The binder covers a mostly β-stranded face of a bacterial Peptidase S24/S26A/S26B/S26C domain-containing protein, where hydrophobic side chains and open backbone edges lie among several arginines. The binder is a nanobody, and both chains are numbered sequentially, with no antibody numbering scheme.

Target: MSEGSCGNEPFALRVLGDSMSPEFEEGHIIIIDPDGRAVSGAYVLAQMNGEYIFRQLHIENDRYYLKPLNANYPTLEISGFSDIHGVIVQRAGRRRSERKHYD

Starting nanobody: QLQLVESGGGLVQPGGSLRLSCEASGFIDNLYPMYWYRQAPGKQRELVAFIVVDGLTYYADSVKGRFTISRDNAKNTVYLQMNSLRPEDTAIYYCVTMTLTDGDIREYWGKGTPVTVSS

The predicted pose of the binder on its target:
């Protein structure tokens, strides 16, 4: 992510792979707000061990987890909000009917 | 290999217009977001606009109402129509796309096309 230190602007990523299937399929486009509010249940872009990962945030008893929607992938624990680089606020696809907002 | 080639940059007077083009190759389909970024000397890169295949667009506040992004999905080409140009629009303009695989974000940048707005 070339703009992590100054990235207040949203950006769009083409999704490759299936870790967040079925909600986010390969070929979907996700819109990330670097300043978005990361709350439990939000979909987030996080960084772990130098690698970006796209997951659902789960917060329980002051512990922070990154949950895949595809059960073939592991749930991972993170240190906290400092590992979160943005919140997915929108999904797009081939047709406008695939648009979805995430609040 | 994804490759992005920009064209259309140049020298223009304040208040003028310029149209940038970016031709993409190596796309397997038309589902890649396409961006314009710019970088002025001594400044960080900044987002100008992006467009996705279904017509959804985003514009930075500094260019809203003056710049229009569009794409021709059949040609994998994105355009930036820049109107009412100002000296602060002087920058190298880059065509960009980005993908996310688990563990990896890949950014694909063109070489850039310089735009100078000067009287």
């Amino acid at each position: 992510m070339s703009e992590g230190s100054c990235g207040n602007e949203p950006f769009a990523l083409r999704v490759l792979g299936d870790s967040m299937s079925p909600e986010f399929e390969e070929g979907h486009i996700i819109i990330i707000d670097p300043d978005g509010r990361a709350v439990s249940g939000a979909y987030v872009l996080a960084q772990m061990n130098g690698e970006y990962i796209f997951r659902q945030l789960h917060i329980e008893n002051d512990r922070y987890y990154l949950k895949p929607l595809n059960a073939n992938y592991p749930t991972l624990e993170i240190s906290g909000f400092s590992d979160i680089h943005g919140v997915i606020v929108q999904r797009a696809g081939r047709r406008r009917s695939e648009r979805k907002h995430y609040d | 290999q994804l490759q992005l080639v920009e064209s259309g940059g140049g020298l223009v007077q304040p208040g003028g217009s310029l149209r940038l083009s970016c031709e993409a190759s190596g796309f397997i389909d038309n589902l890649y977001p396409m961006y314009w970024y710019r970088q002025a000397p001594g400044k960080q890169r900044e987002l100008v606009a992006f467009i996705v295949v279904d017509g959804l667009t985003y514009y930075a506040d500094s260019v809203k109402g003056r710049f229009t992004i569009s794409r021709d999905n059949a040609k994998n080409t994105v355009y930036l129509q820049m109107n009412s140009l100002r000296p602060e629009d002087t920058a190298i303009y880059y065509c960009v796309t980005m993908t996310l695989t688990d563990g990896d974000i890949r950014e694909y940048w063109g070489k850039g096309t310089p735009v100078t707005v000067s009287s």

At the outset, the nanobody's CDR1 loop lies across the target's Arg14, Ile29 and Arg94, while CDR2 covers target Phe11, Ala12 and Ile31 and reaches Arg99. CDR3 pairs with the backbone of target Arg14, Leu16 and Tyr52, and sets the binder's Leu100 against a hydrophobic patch formed by target Leu13, Leu45 and Phe54.

All structures and binding effects here are predictions, not measurements, and may be mistaken. Each mutant is made from and compared with the parent, the best design so far.

## Mutant 1: L31D/V53H/E107D

With L31D/V53H/E107D, predicted binding is weaker. In CDR1, Asp31 trades leucine's contact with target Gly27 for a salt bridge to Arg94 and a backbone hydrogen bond to Arg14. The binder's His53 also leans on that Arg94, while its Asn30 loses a hydrogen bond there and its Asp107 makes no lasting contact. The rearrangement around this arginine may be costly, but no swap can be singled out.

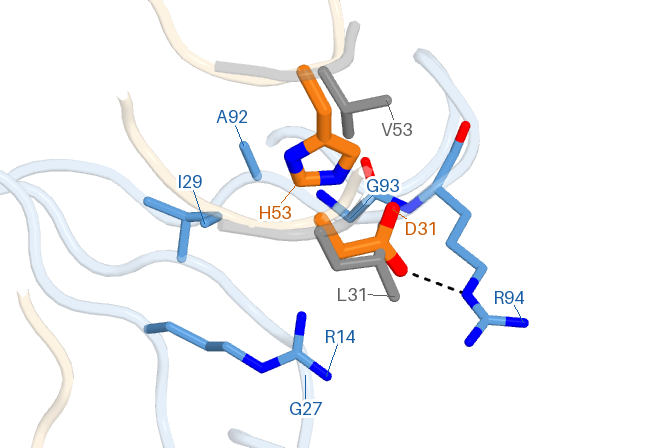
L31D and V53H near target Arg14, Gly27 and Arg94, with old side chains gray, new ones orange and target residues blue. Here and below, any dashes link polar atoms that lie close in one sampled model; the discussion ignores those that don't recur across predictions.

## Mutant 2: Y58H/M98K

Y58H/M98K strengthens the modelled interaction and becomes the parent. In CDR2, His58 keeps tyrosine's hydrogen bond to target Glu9 and its contact with Pro10. In CDR3, Lys98 rests on target Leu13 and pairs with the Arg14 backbone, as methionine does. Lysine's long hydrocarbon stem can stand in for methionine, but these unchanged contacts do not explain the gain.

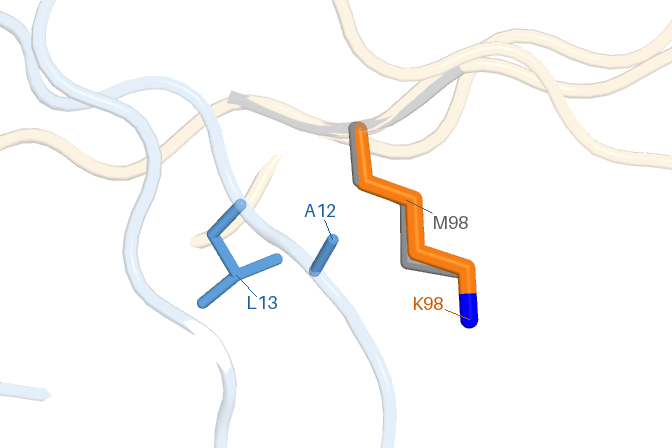
M98K beside target Ala12 and Leu13.

## Mutant 3: L31D/G103Y

The L31D/G103Y mutant is inferior by the score. The binder's Asp31 again bridges to target Arg94, but in CDR3, Tyr103 loses glycine's backbone hydrogen bond with target Tyr52. The neighbouring binder Asp102 gains a bond to the backbone of target Asp18, bringing like charges together. Either the lost pairing or the repulsion could contribute.

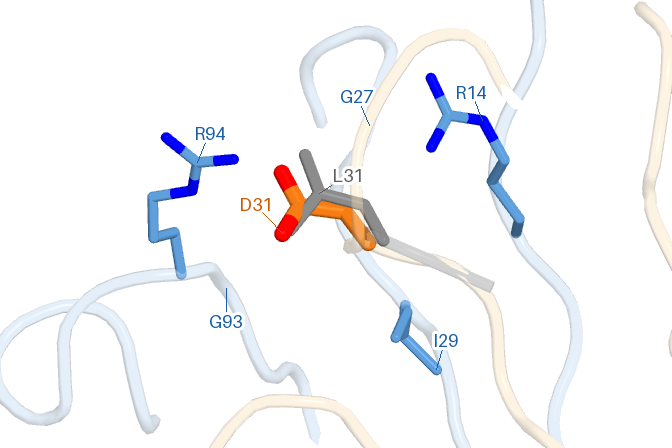
L31D among target Arg14, Gly27 and Arg94.

## Mutant 4: V52Y

V52Y, in CDR2, weakens predicted binding. Valine sits against target Ile29; tyrosine also reaches target Ala92 and Gly93 and hydrogen-bonds to the Gly27 backbone. However, the binder's Pro33 leaves target Leu13, and its Phe50 leaves target Phe11. The larger ring seems to win its contacts at the expense of neighbouring hydrophobic packing.

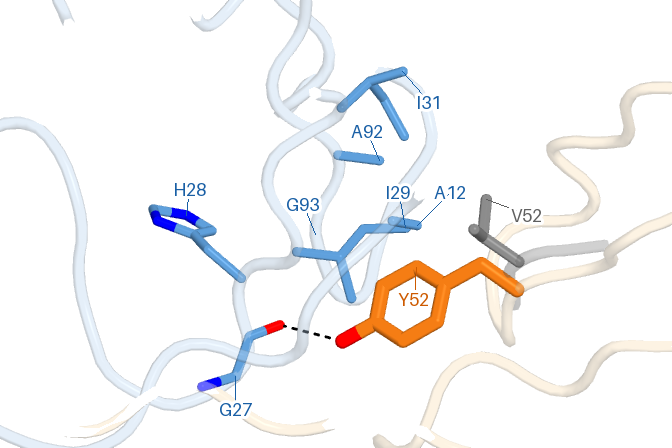
V52Y with target Gly27, Ile29, Ala92 and Gly93.

## Mutant 5: L31N/D104S

After L31N/D104S, predicted binding is about the same, and the parent stays. The binder's Asn31 adds hydrogen bonds with target Arg14 and Gly27. In CDR3, Ser104 loses aspartate's backbone pairing with target Tyr52, and the binder's Ile105 slips off target Leu45. A gain in one loop may cancel a loss in the other.

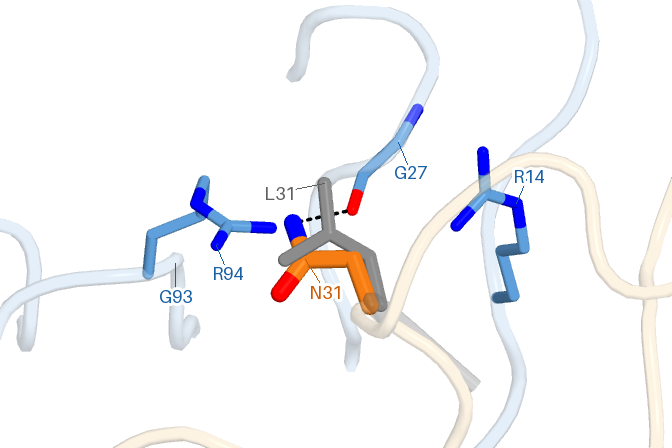
L31N near target Arg14, Gly27 and Arg94.

## Mutant 6: L31V/Y35W

The modelled interaction gets much weaker with L31V/Y35W. The binder's shorter Val31 still meets target Arg94 but no longer Gly27. Its Trp35 retains tyrosine's contacts with target Phe11 and Ala12, including the hydrogen bond. The bulkier ring may be hard to accommodate, though the contacts do not account for so large a drop.

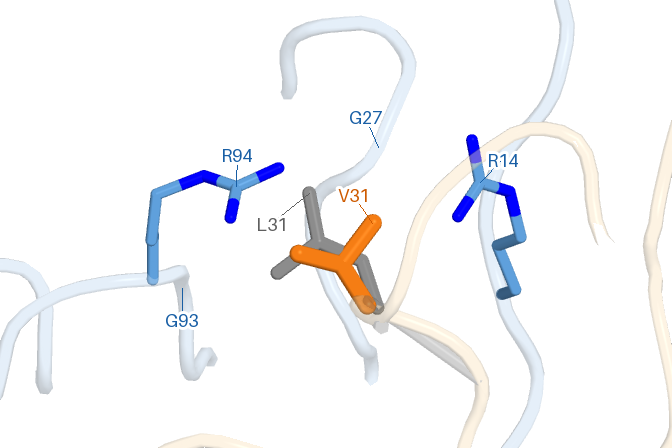
L31V alongside target Gly27 and Arg94.

## Mutant 7: N30G/L31N/T101S

N30G/L31N/T101S is superior by the score, and all three swaps carry forward. The binder's Gly30 gives up a hydrogen bond to target Arg94, but its Asn31 bonds with target Arg14 and the Gly27 backbone and lies against Ile29. In CDR3, Ser101 settles onto target Leu16, which threonine only grazes. An amide can satisfy exposed backbone as leucine cannot, though L31N brings no net gain in mutant 5 and cannot take sole credit.

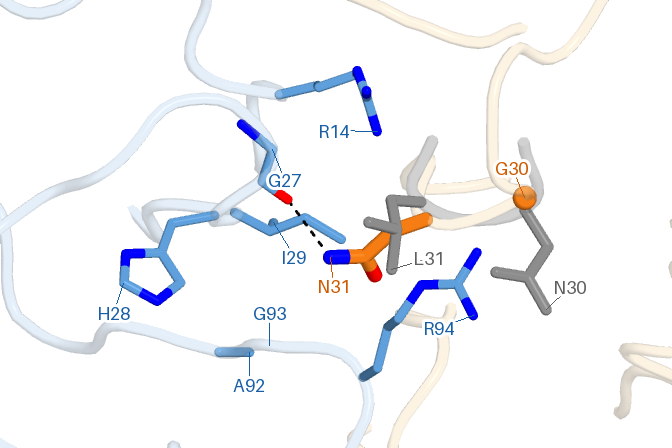
L31N and N30G with target Arg14, Gly27, Ile29 and Arg94.

## Mutant 8: Y32F/D54L/S101A

Predicted binding is weaker for Y32F/D54L/S101A. Lacking the hydroxyl, the binder's Phe32 only brushes target Arg14. Its Leu54 cannot keep aspartate's salt bridge to target Arg99, while its Ala101 stays on target Leu16. Looser contact with the arginines is a plausible cause.

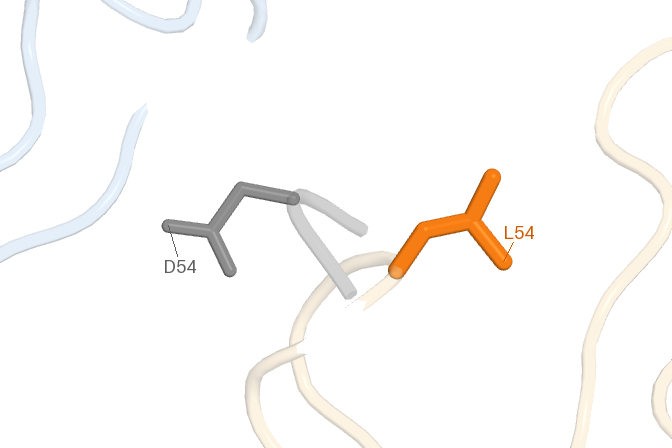
D54L, with the old binder laid onto the new pose and no target residue close enough to draw.

## Mutant 9: G55N

G55N makes predicted binding stronger and joins the parent. In CDR2, glycine just skims target Arg99, and asparagine has no stable target contact. Around it, binder Val52 gains target Ile31, binder Val53 moves from target Arg94 to Arg99, and binder Asp54 loses its salt bridge. The benefit is probably indirect, through the shape of the loop.

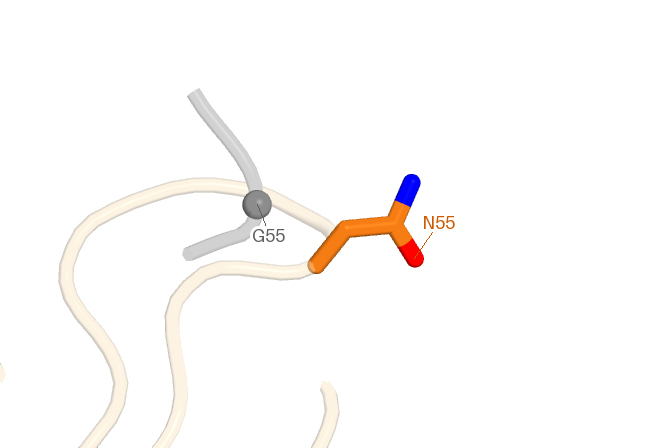
G55N, with no target residue near enough to show.

## Mutant 10: S101D

S101D leaves the modelled interaction essentially unchanged and is not kept. In CDR3, aspartate rests against target Leu16, which serine touches only lightly in this parent. The new charge finds no salt-bridge partner, which may be why it adds little.

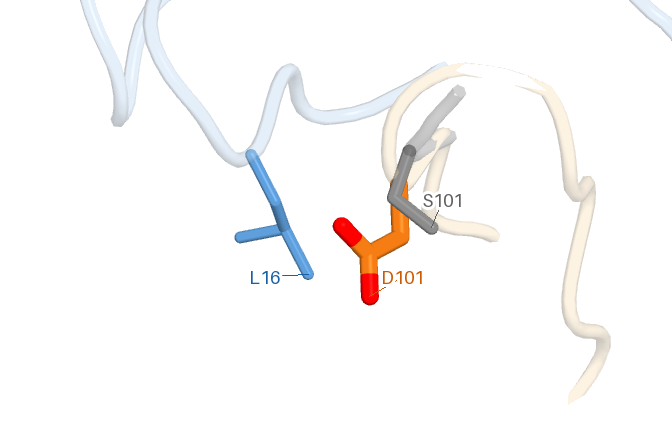
S101D beside target Leu16.

## Mutant 11: Y32D/L100F/G103R

Y32D/L100F/G103R is far inferior by the score. The binder's Asp32 replaces ring packing against target Arg14 with a salt bridge, while its Asn31 loses the hydrogen bonds to target Arg14 and Gly27 and the contact with Ile29. In CDR3, Phe100 reaches more of the target and Arg103 preserves the backbone pairing. The visible damage is in CDR1, although strain from the larger CDR3 residues cannot be excluded.

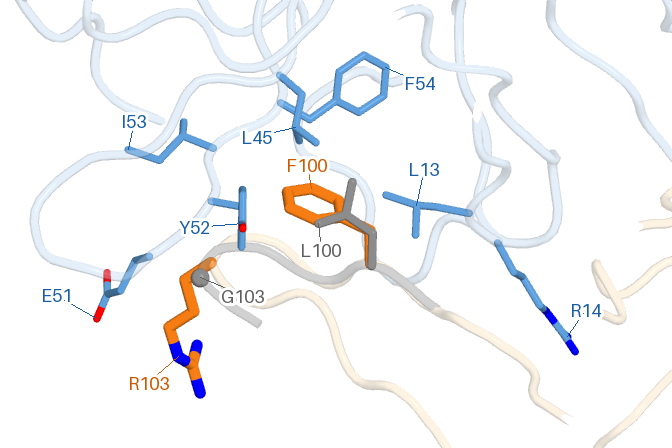
L100F and G103R with target Leu13, Leu45, Tyr52 and Phe54.

## Mutant 12: L100V

With L100V, predicted binding holds level, so the parent keeps leucine. Valine retains CDR3's backbone pairing and the contact with target Leu13, but exchanges target Leu45 and Phe54 for Val15. The binder's Ile105 takes up target Leu45, perhaps compensating for the smaller side chain.

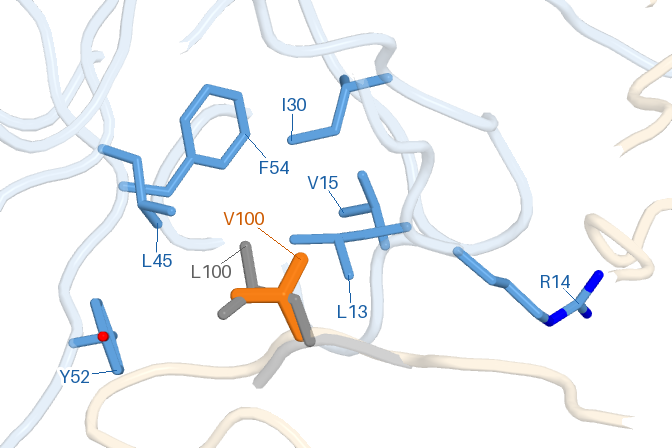
L100V among target Leu13, Val15, Leu45 and Phe54.

## Mutant 13: D104I

D104I is comparable to the parent by the score and is set aside. Both side chains merely graze target Tyr52, which suggests that this CDR3 position is too peripheral for its charge to matter much.

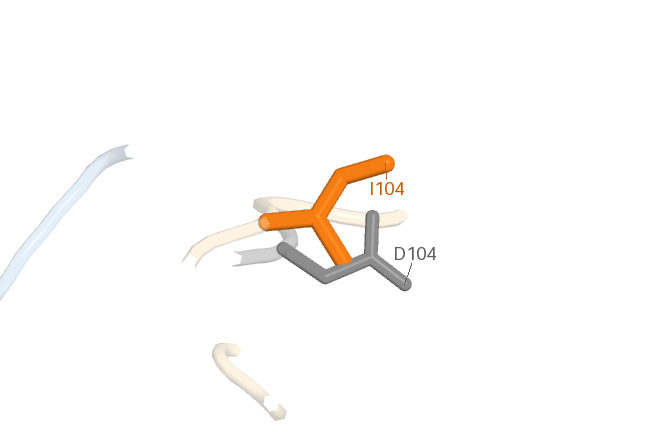
D104I, with no target residue within drawing range.

## Mutant 14: G30W/G103W

G30W/G103W makes no appreciable difference to predicted binding, and both glycines stay. The binder's Trp30 gains contact with target Arg94. Its Trp103 spreads over target Met48, Glu51, Ile53 and Leu76 while keeping the backbone bond to Tyr52. The added packing may be offset by the cost of replacing flexible glycines.

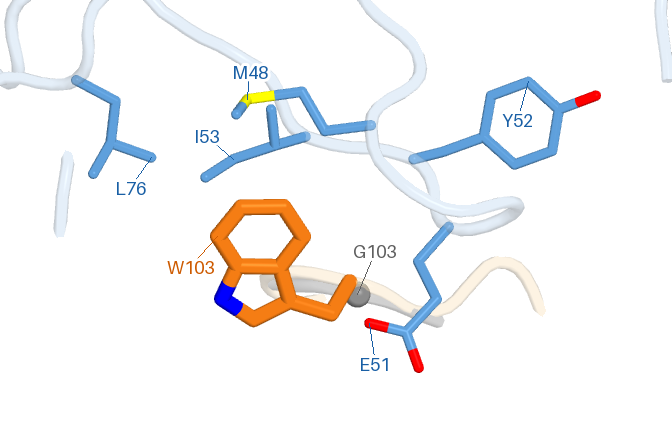
G103W with target Met48, Glu51, Tyr52, Ile53 and Leu76.

## Mutant 15: Y32Q

The modelled interaction gets weaker with Y32Q. Glutamine still lies against target Arg14, but binder Asp29 loses contact with target Arg94, and binder Asn31 with target Gly93. This lone swap suggests that tyrosine's rigid ring both offers the arginine a flat surface and supports the rest of CDR1.

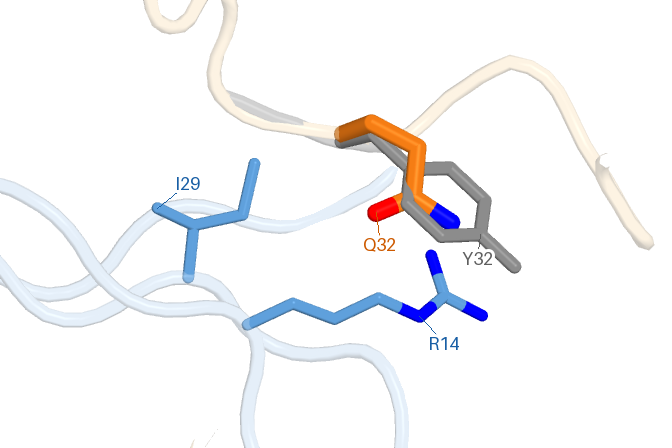
Y32Q near target Arg14 and Ile29.

## Mutant 16: D29E/Y32D

For D29E/Y32D, predicted binding is much weaker. Despite keeping its charge, the binder's longer Glu29 loses the salt bridge to target Arg14. Binder Asp32 forms one instead, but the neighbouring Asn31 loses its hydrogen bonds, as in mutant 11. The repetition suggests that aspartate at position 32 unsettles CDR1, although it is never tested alone.

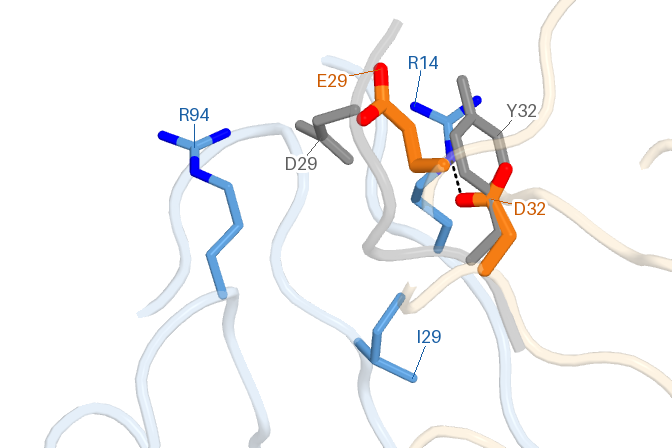
Y32D and D29E with target Arg14, Ile29 and Arg94.

## Mutant 17: Y35L/V53D

Y35L/V53D proves inferior by the score. The binder's Leu35 touches target Phe11 but cannot supply tyrosine's hydrogen bond to the Ala12 backbone. In CDR2, Asp53 turns valine's contact with target Arg99 into a salt bridge. Surface ion pairs compete with water, so this one may not repay the lost bond.

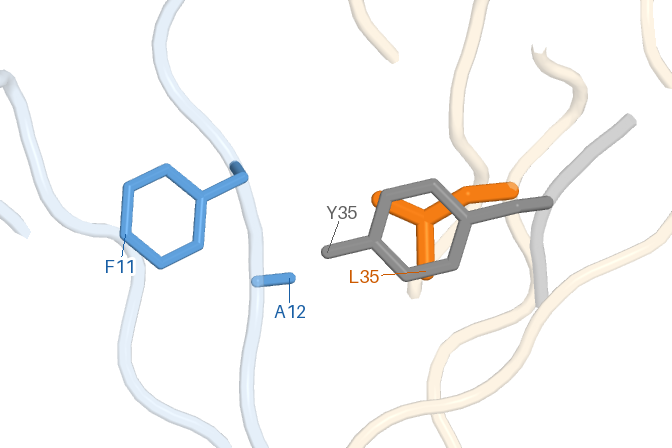
Y35L beside target Phe11 and Ala12.

## Mutant 18: N31F

The modelled interaction is much the same after N31F, and asparagine stays. The binder's Phe31 keeps the backbone bond to target Arg14, loses the bond to Gly27 and adds contact with Ala92. Extra packing appears to balance the missing polar contact.

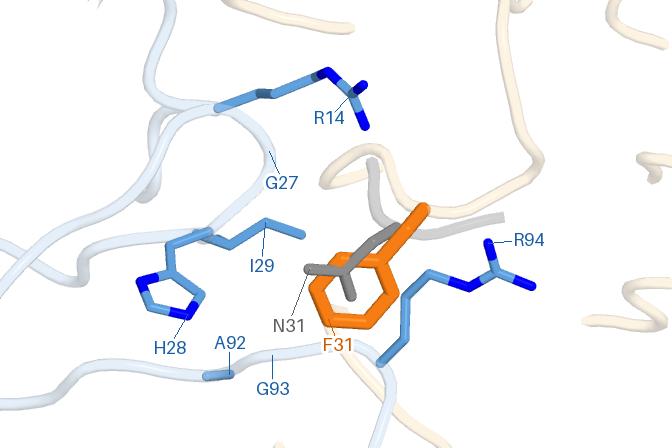
N31F with target Arg14, Gly27, Ile29 and Ala92.

## Mutant 19: D29N/D54G/L100N

D29N/D54G/L100N greatly weakens predicted binding. The binder's neutral Asn29 forfeits the salt bridge to target Arg14, and its Gly54 loses a backbone bond to target Arg99. Its Asn100 keeps the backbone pairing but leaves target Leu45 and Phe54. Valine gives up those same contacts harmlessly, so any cost at position 100 more likely comes from placing a polar amide on a hydrophobic patch.

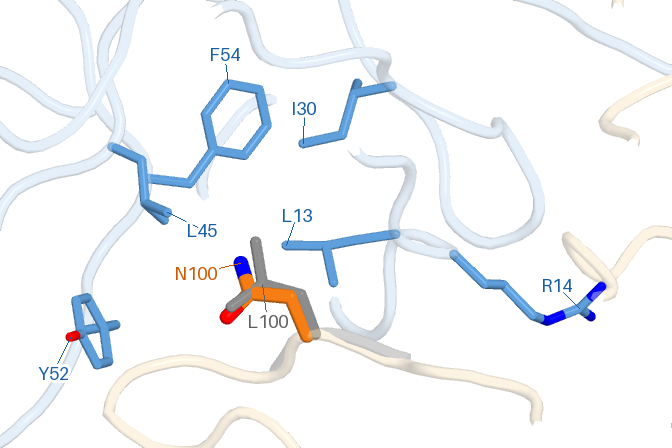
L100N among target Leu13, Leu45 and Phe54.

## The final design

The best design is mutant 9, which carries N30G/L31N/G55N/Y58H/M98K/T101S. Its predicted binding is far stronger than the starting nanobody's, and its interface is modelled with confidence.

Final nanobody: QLQLVESGGGLVQPGGSLRLSCEASGFIDGNYPMYWYRQAPGKQRELVAFIVVDNLTHYADSVKGRFTISRDNAKNTVYLQMNSLRPEDTAIYYCVTKTLSDGDIREYWGKGTPVTVSS

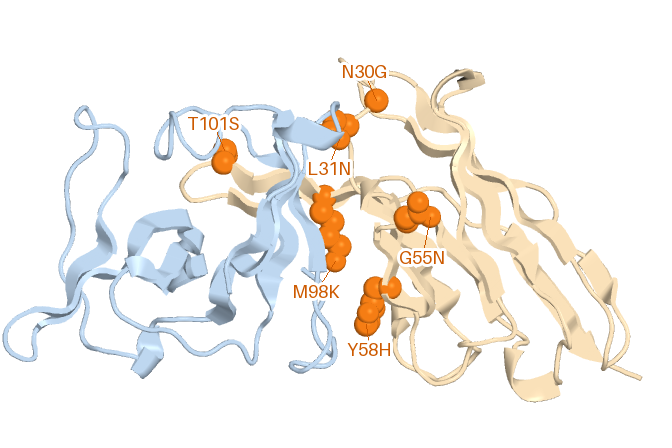
The whole final complex, with the target pale blue, the binder pale orange and side chains that differ from the start as orange spheres.

## What this target wants

The predictions favor a CDR3 whose positions 98, 100 and 103 pair with the backbone of target Arg14, Leu16 and Tyr52. Binder position 100 suits an aliphatic residue, leucine or valine, over target Leu13, with the binder's Ile105 alongside. Binder positions 101 and 104 appear more tolerant.

In CDR1, they favor holding target Arg14 with aspartate at 29 and tyrosine at 32. Position 31 accepts asparagine or phenylalanine, while tyrosine at 35 bonds to the target's Ala12 backbone. In CDR2, the preferred arrangement has a compact valine at 52 on target Ile29 and Ile31, flanked by the binder's hydrophobic Phe50 and Leu56, with asparagine at 55.

They argue against tyrosine at binder position 52 and against replacing the binder's Tyr32. Less certainly, because those swaps come in combinations, they disfavor changing its Asp29 or Tyr35, or placing aspartate at 31 or a polar residue at 100. Above all, avoid adding salt bridges or bulk at the cost of existing hydrogen bonds and close packing.